Biochemist: The target is a tail assembly chaperone: MEIELNINGEIKKFTRTKPLSLADTLLALELQLKQQKRAEKESETAKDLKDNLSDICEFLSKFFDNQFSLKEAYEGLDPKSIATVNRFVEQALGGEDENL

The starting binder is a nanobody, numbered sequentially rather than by antibody convention: EVQLVESGGGVVQPGGSLRLSCAASGFTLSSAAMYWYRQAAGIERELIASIFSGGITLYVDSVKGRFTISRDNSENTMYLQMNSLRAEDTGLYYCAALLSPTEDDGGLFRRSYWGQGTLVTVSS

Computed backbone of the complex, before any changes:
């Protein structure tokens, strides 16, 4: 599993090589529960949007063994790469990529 | 168009059982985190059960051992089996889905979709 971040104008690639474990499953569950708790509100605030992005970046940093910080993920992640992070979450849960 | 439709609510005596259904359309249910909420009169909605992609389930303590969340992917339907019902289980039961952005809809964040609710009344 790989992710690219723009850090100080340079594209850096980070690789996760260890197998998925229950620790990764817990990270994914915590993220999804936070996202659903935010969705219980009838309307979103600017703070809610920032908190959602922060939670995604925290997951990504921890999922890659802190090879980069939350700040580095927040500043360096291409917005289109959010879909890739969502796929990592699904894989950590034992998700549907297994049905290909 | 994403829709969630609950059914199976009704009036039941304490100690009884009900099975709620949540029929999903417009997405594949197994690819989403799915939730059951309940809302008693005058109280905020309470998350009571979750089923995640991959089949992991979570429950709040007040329903653990009495309620079972499940899904049937061939019917694209989630269920809540409610056993040993108590008066405090009375309320409006909602299903919810948290969906990932799947294409060029411009969204960066997961979206939450809700059903209309089905009423469960536990009374003697």

Where do they meet?

Structural biologist: On a largely helical surface. The binder's CDR2 covers target Leu29, Gln32 and Leu33, while its Tyr35 and Tyr37 meet target Gln36. CDR3 reaches both a hydrophobic patch at target Leu49 and Leu53 and a polar one at Asn86 and Glu90. All structures and binding effects here are computed, not measured.

Biochemist: Is the binder edit p.Ser112Gly favourable or unfavourable for binding?

Structural biologist: Unfavourable, by prediction. Ser112 in CDR3 only grazes target Gln36 and Ala39, and with glycine the binder cannot be placed reliably. Losing the side chain may loosen the loop. The starting design remains the current lead.

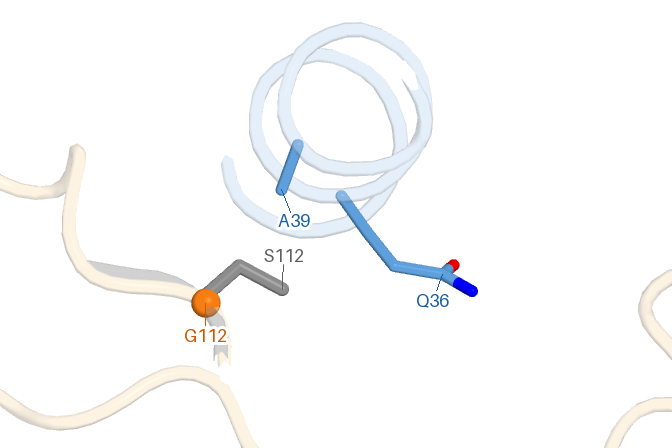
The p.Ser112Gly edit, with the old side chain in gray, the new residue in orange, and target Gln36 and Ala39 in blue. Dashes in these pictures mark polar contacts in a single prediction; some don't hold up in repeat predictions, and the text doesn't count them.

Biochemist: In what direction, if any, would p.Ala33Leu move binding?

Structural biologist: Sharply downward, in the prediction. Ala33 in CDR1 lightly touches target Gln32, and the variant has no dependable bound arrangement. Perhaps a space that accepts a methyl group cannot hold leucine. Alanine stays.

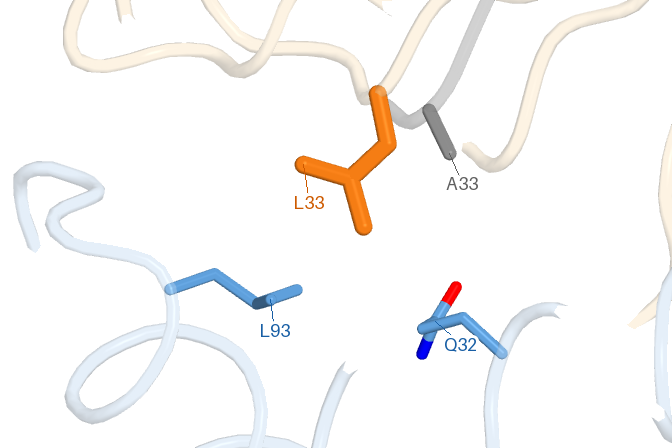
The p.Ala33Leu edit beside target Gln32 and Leu93.

Biochemist: Which binds more strongly, the p.Ser112Arg variant or the current lead?

Structural biologist: The current lead, by a wide predicted margin. Serine skims target Gln36 and Ala39, and nearby target Glu40 might seem a partner for arginine, yet no trustworthy complex emerges. A long, charged side chain may fit poorly here, and the edit is dropped.

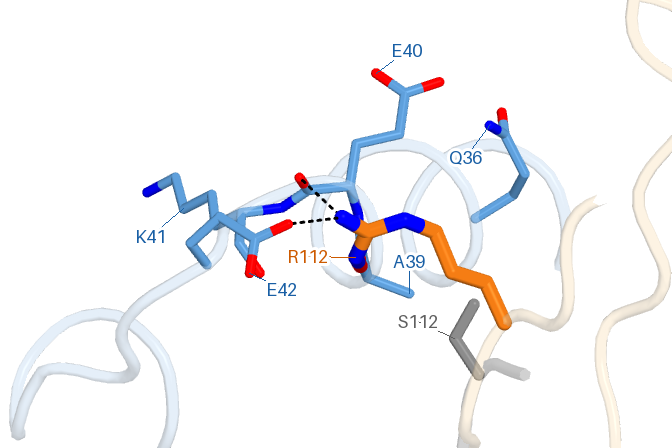
The p.Ser112Arg edit with target Gln36, Ala39, Glu40, Lys41 and Glu42.

Biochemist: Suppose I claim that p.Leu58Tyr makes a better binder. Agree or disagree?

Structural biologist: Disagree; it is predicted to bind worse. Leu58 in CDR2 rests against target Leu33, a natural hydrophobic pairing. Tyrosine's larger, rigid ring may disturb it, though the variant's placement is too uncertain to tell. Leucine is kept.

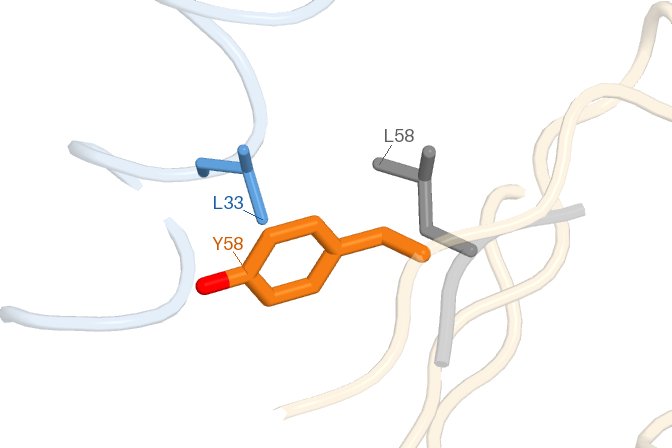
The p.Leu58Tyr edit beside target Leu33.

Biochemist: After p.Ser112Leu, does the binder hold the target more or less avidly?

Structural biologist: More avidly, as modelled. Where serine only brushes the target, leucine packs against its Ala39 and Glu40. A medium-sized hydrophobic group plausibly suits alanine's methyl and glutamate's carbon stem better than glycine or arginine does. Elsewhere, binder Phe52 loses its contact with target Leu33, and binder Arg110 its salt bridge to target Glu90. Even so, this variant becomes the current lead.

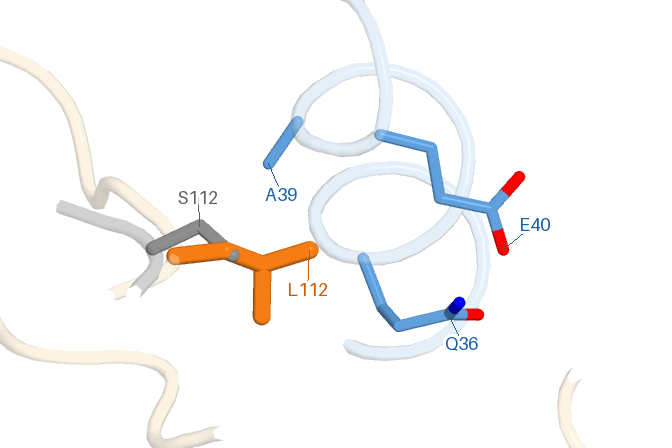
The p.Ser112Leu edit with target Gln36, Ala39 and Glu40.

Biochemist: Are p.Leu58Ile and p.Leu108Phe together favourable or unfavourable?

Structural biologist: Neither; predicted binding is about the same. Ile58 lacks leucine's steady contact with target Leu33. In CDR3, Leu108 just reaches target Ile82, whereas phenylalanine lies against target Leu53, Pro79 and Ile82. A loss and a gain may cancel, but the pair cannot establish that. Neither edit carries forward.

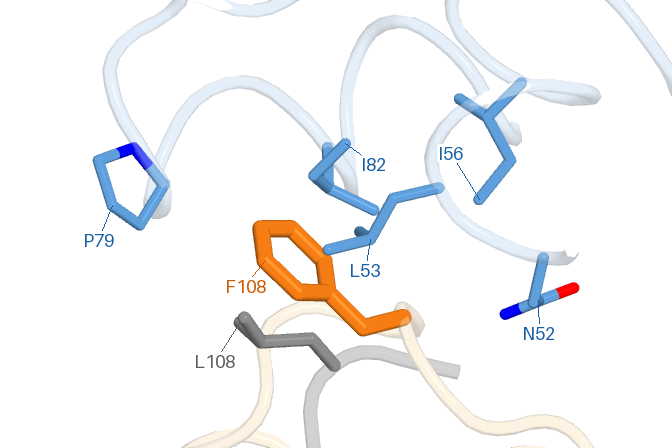
The p.Leu108Phe edit among target Asn52, Leu53, Ile56, Pro79 and Ile82.

Biochemist: Which way, if any, would p.Arg111Glu move binding?

Structural biologist: Computed binding stays put. Either residue at this CDR3 position makes only glancing contact with target Ala39, which probably explains why reversing the charge matters so little. The current lead stands.

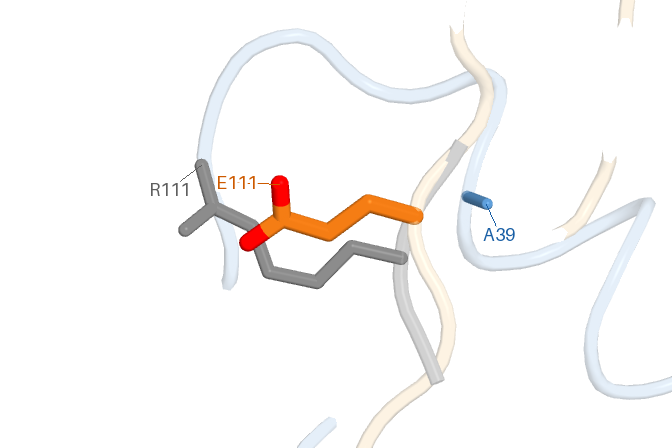
The p.Arg111Glu edit near target Ala39.

Biochemist: How does p.Phe52Trp rank against the current lead?

Structural biologist: The current lead is predicted to bind far more strongly. Phe52 in CDR2 sits against target Leu29 and Gln32. Tryptophan keeps both and adds target Leu33, so the contacts don't explain the drop. The bigger ring might strain the fit, and phenylalanine stays.

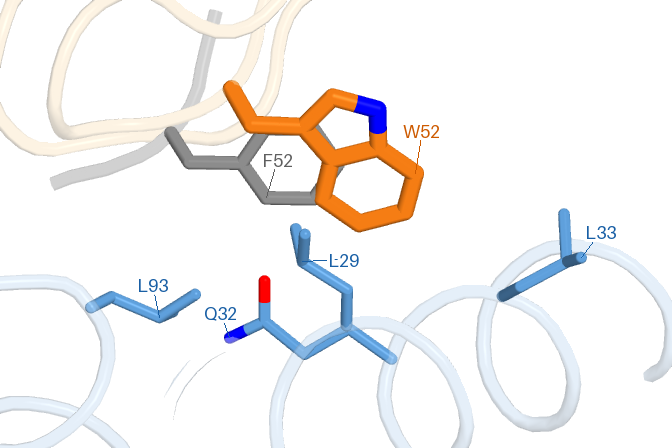
The p.Phe52Trp edit with target Leu29, Gln32, Leu33 and Leu93.

Biochemist: Suppose I claim that p.Arg110Pro makes a better binder. Agree or disagree?

Structural biologist: Agree; it is expected to bind better. Arg110 in CDR3 hydrogen-bonds to target Asn86, while proline gives up that bond and nestles against target Gln35. Proline restricts the backbone, so it may hold the loop in a suitable shape. This variant, which retains Leu112, becomes the current lead.

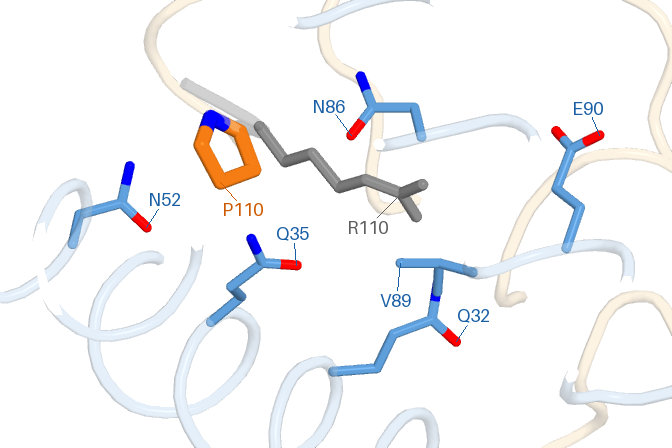
The p.Arg110Pro edit with target residues including Gln35, Asn86 and Glu90.

Biochemist: After p.Gly54Ala and p.Leu108Phe, is binding more or less avid?

Structural biologist: Much less avid, the prediction suggests. Gly54 in CDR2 skims target Leu93, Gly94 and Gly95, where a helix gives way to a loop, and alanine presses on the first two. Phe108 packs against target Ile82, but the backbone hydrogen bond that Leu108 now makes to target Asn52 is gone. Either edit could be responsible, and both are dropped.

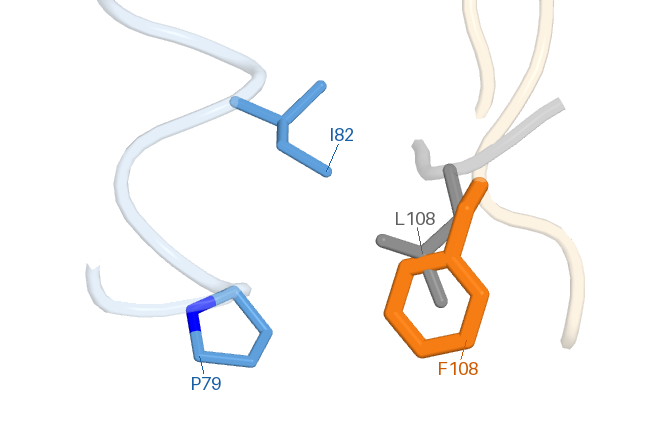
The p.Leu108Phe edit beside target Pro79 and Ile82.

Biochemist: Is p.Gly107Asp favourable or unfavourable?

Structural biologist: Strongly unfavourable for predicted binding. Gly107 in CDR3 makes faint contact with target Ile82 and Asn86, and the variant finds no convincing position on the target. The loop may need glycine's backbone freedom, or a carboxylate may be unwelcome near that isoleucine. Glycine stays.

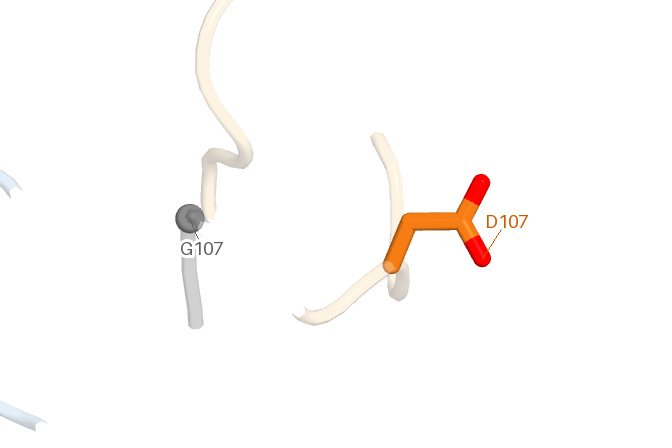
The p.Gly107Asp variant laid onto the earlier design's pose, with no target residue close enough to be drawn.

Biochemist: In what direction, if any, would p.Ser31Arg with p.Ser100Gln move binding?

Structural biologist: Upward, by prediction. Ser31 in CDR1 scarcely reaches target Glu90, whereas arginine forms a salt bridge with it. Ser100 in CDR3 only brushes target Asn86, whereas glutamine packs against it and makes a hydrogen bond. Longer polar side chains seem to span gaps that serine cannot, though neither edit can be credited separately. Both join the current lead.

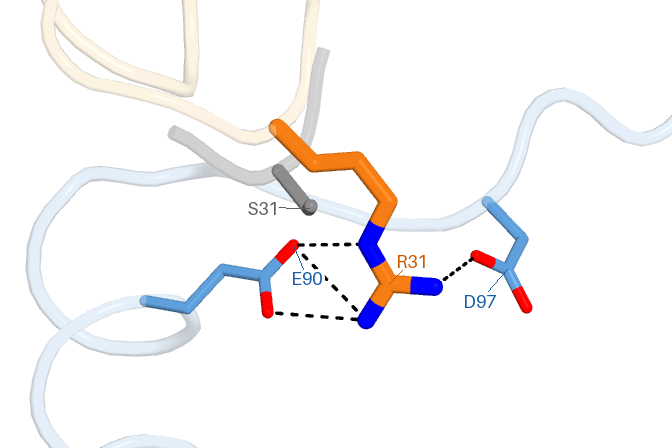
The p.Ser31Arg edit with target Glu90 and Asp97.

Biochemist: Which binds more strongly, the p.Gly54Gln variant or the current lead?

Structural biologist: The current lead, by a large computed margin. Glutamine meets target Thr25 instead of the stretch from Leu93 to Gly95, and the interface shifts. Binder Phe52, Leu98 and Phe109 gain contacts with target Leu33, Gln32 and Ile56, respectively. However, binder Arg31 loses its salt bridge, Phe52 leaves target Gln32, and the binder's own Ile56 leaves target Leu29. Making room for a side chain seems to displace the binder, and the edit is dropped.

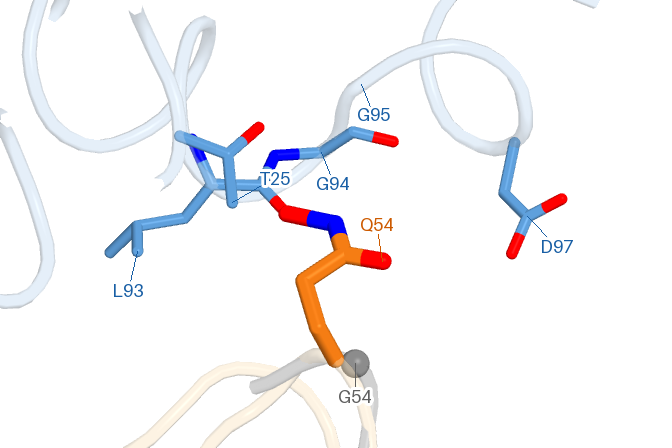
The p.Gly54Gln edit, with the old binder laid onto the new pose, near target Thr25, Leu93, Gly94 and Gly95.

Biochemist: Suppose I claim that p.Gly54Ala alone makes a better binder. Agree or disagree?

Structural biologist: Disagree; its modelled binding is far worse. Of glycine's light contacts, alanine retains only target Leu93. Binder Phe109 again gains target Ile56, while binder Arg31 loses target Glu90 and binder Ile56 loses target Leu29. Every variant replacing Gly54 fares badly, suggesting that the tight space or backbone shape excludes even a methyl group. The current lead keeps glycine.

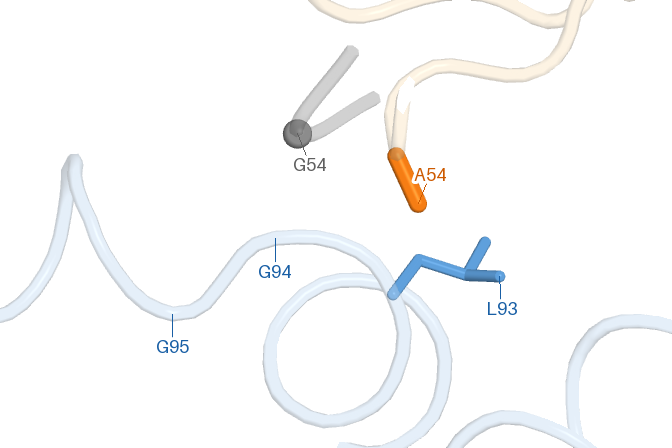
The p.Gly54Ala edit beside target Leu93, Gly94 and Gly95.

Biochemist: After p.Phe109Lys, does the binder bind more or less avidly?

Structural biologist: Apparently neither; predicted binding is essentially unchanged. Phe109 in CDR3 lies against target Leu49, Asn52 and Leu53. Lysine keeps Leu49 and reaches target Arg38 and Glu44, while binder Leu108 gains a backbone hydrogen bond to target Asn52. These contacts may compensate for the lost ring, but the edit is not carried forward.

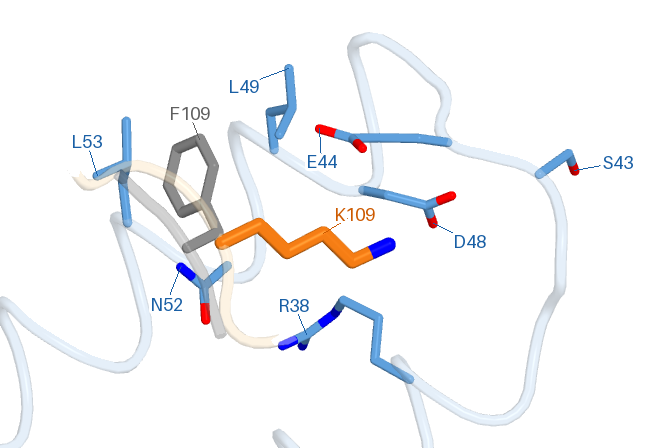
The p.Phe109Lys edit with target residues including Arg38, Glu44, Leu49, Asn52 and Leu53.

Biochemist: Is p.Gln100His favourable or unfavourable?

Structural biologist: Neither; it looks neutral in the prediction. Both side chains pack against target Asn86 and hydrogen-bond to it, so histidine's ring can apparently stand in for glutamine's amide. The current lead keeps glutamine.

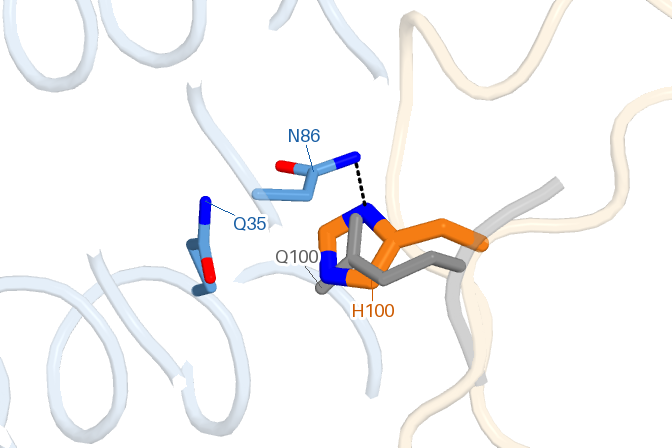
The p.Gln100His edit beside target Gln35 and Asn86.

Biochemist: Which design is best overall?

Structural biologist: The one carrying p.Ser31Arg, p.Ser100Gln, p.Arg110Pro and p.Ser112Leu: EVQLVESGGGVVQPGGSLRLSCAASGFTLSRAAMYWYRQAAGIERELIASIFSGGITLYVDSVKGRFTISRDNSENTMYLQMNSLRAEDTGLYYCAALLQPTEDDGGLFPRLYWGQGTLVTVSS

It is predicted to bind far better than the starting design, with moderate confidence in the modelled interface.

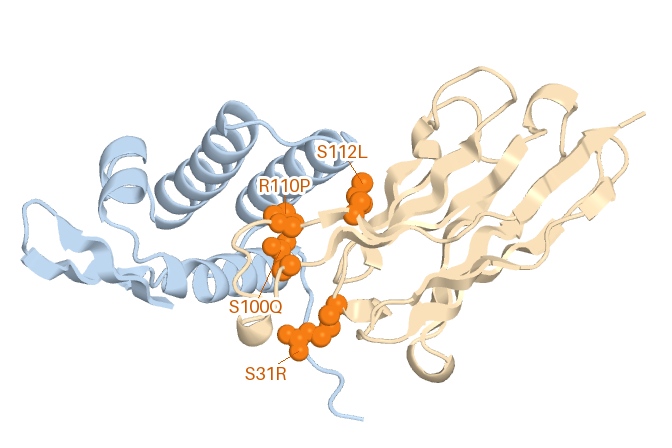
The whole final complex, with the target in pale blue, the binder in pale orange and side chains that differ from the start as orange spheres.

Biochemist: So what does this target want from a binder?

Structural biologist: The predictions favour nonpolar packing from CDR3, with leucine at 112 against target Ala39 and Glu40, and proline at 110 against target Gln35. They also favour, as a pair, arginine at 31 facing target Glu90 and glutamine at 100 reaching target Asn86, where histidine serves about equally.

Around these, binder Tyr37 hydrogen-bonds to target Gln36 and Glu40, binder Tyr35 and Leu98 rest on target Gln36, and binder Phe52 and Ile56 cover target Leu29. Binder position 109 meets target Leu49 with either phenylalanine or lysine, and position 111 tolerates either charge.

The predictions argue for keeping the binder's Gly54, and against aspartate at 107, glycine or arginine at 112, and the extra bulk of leucine at 33, tryptophan at 52 or tyrosine at 58.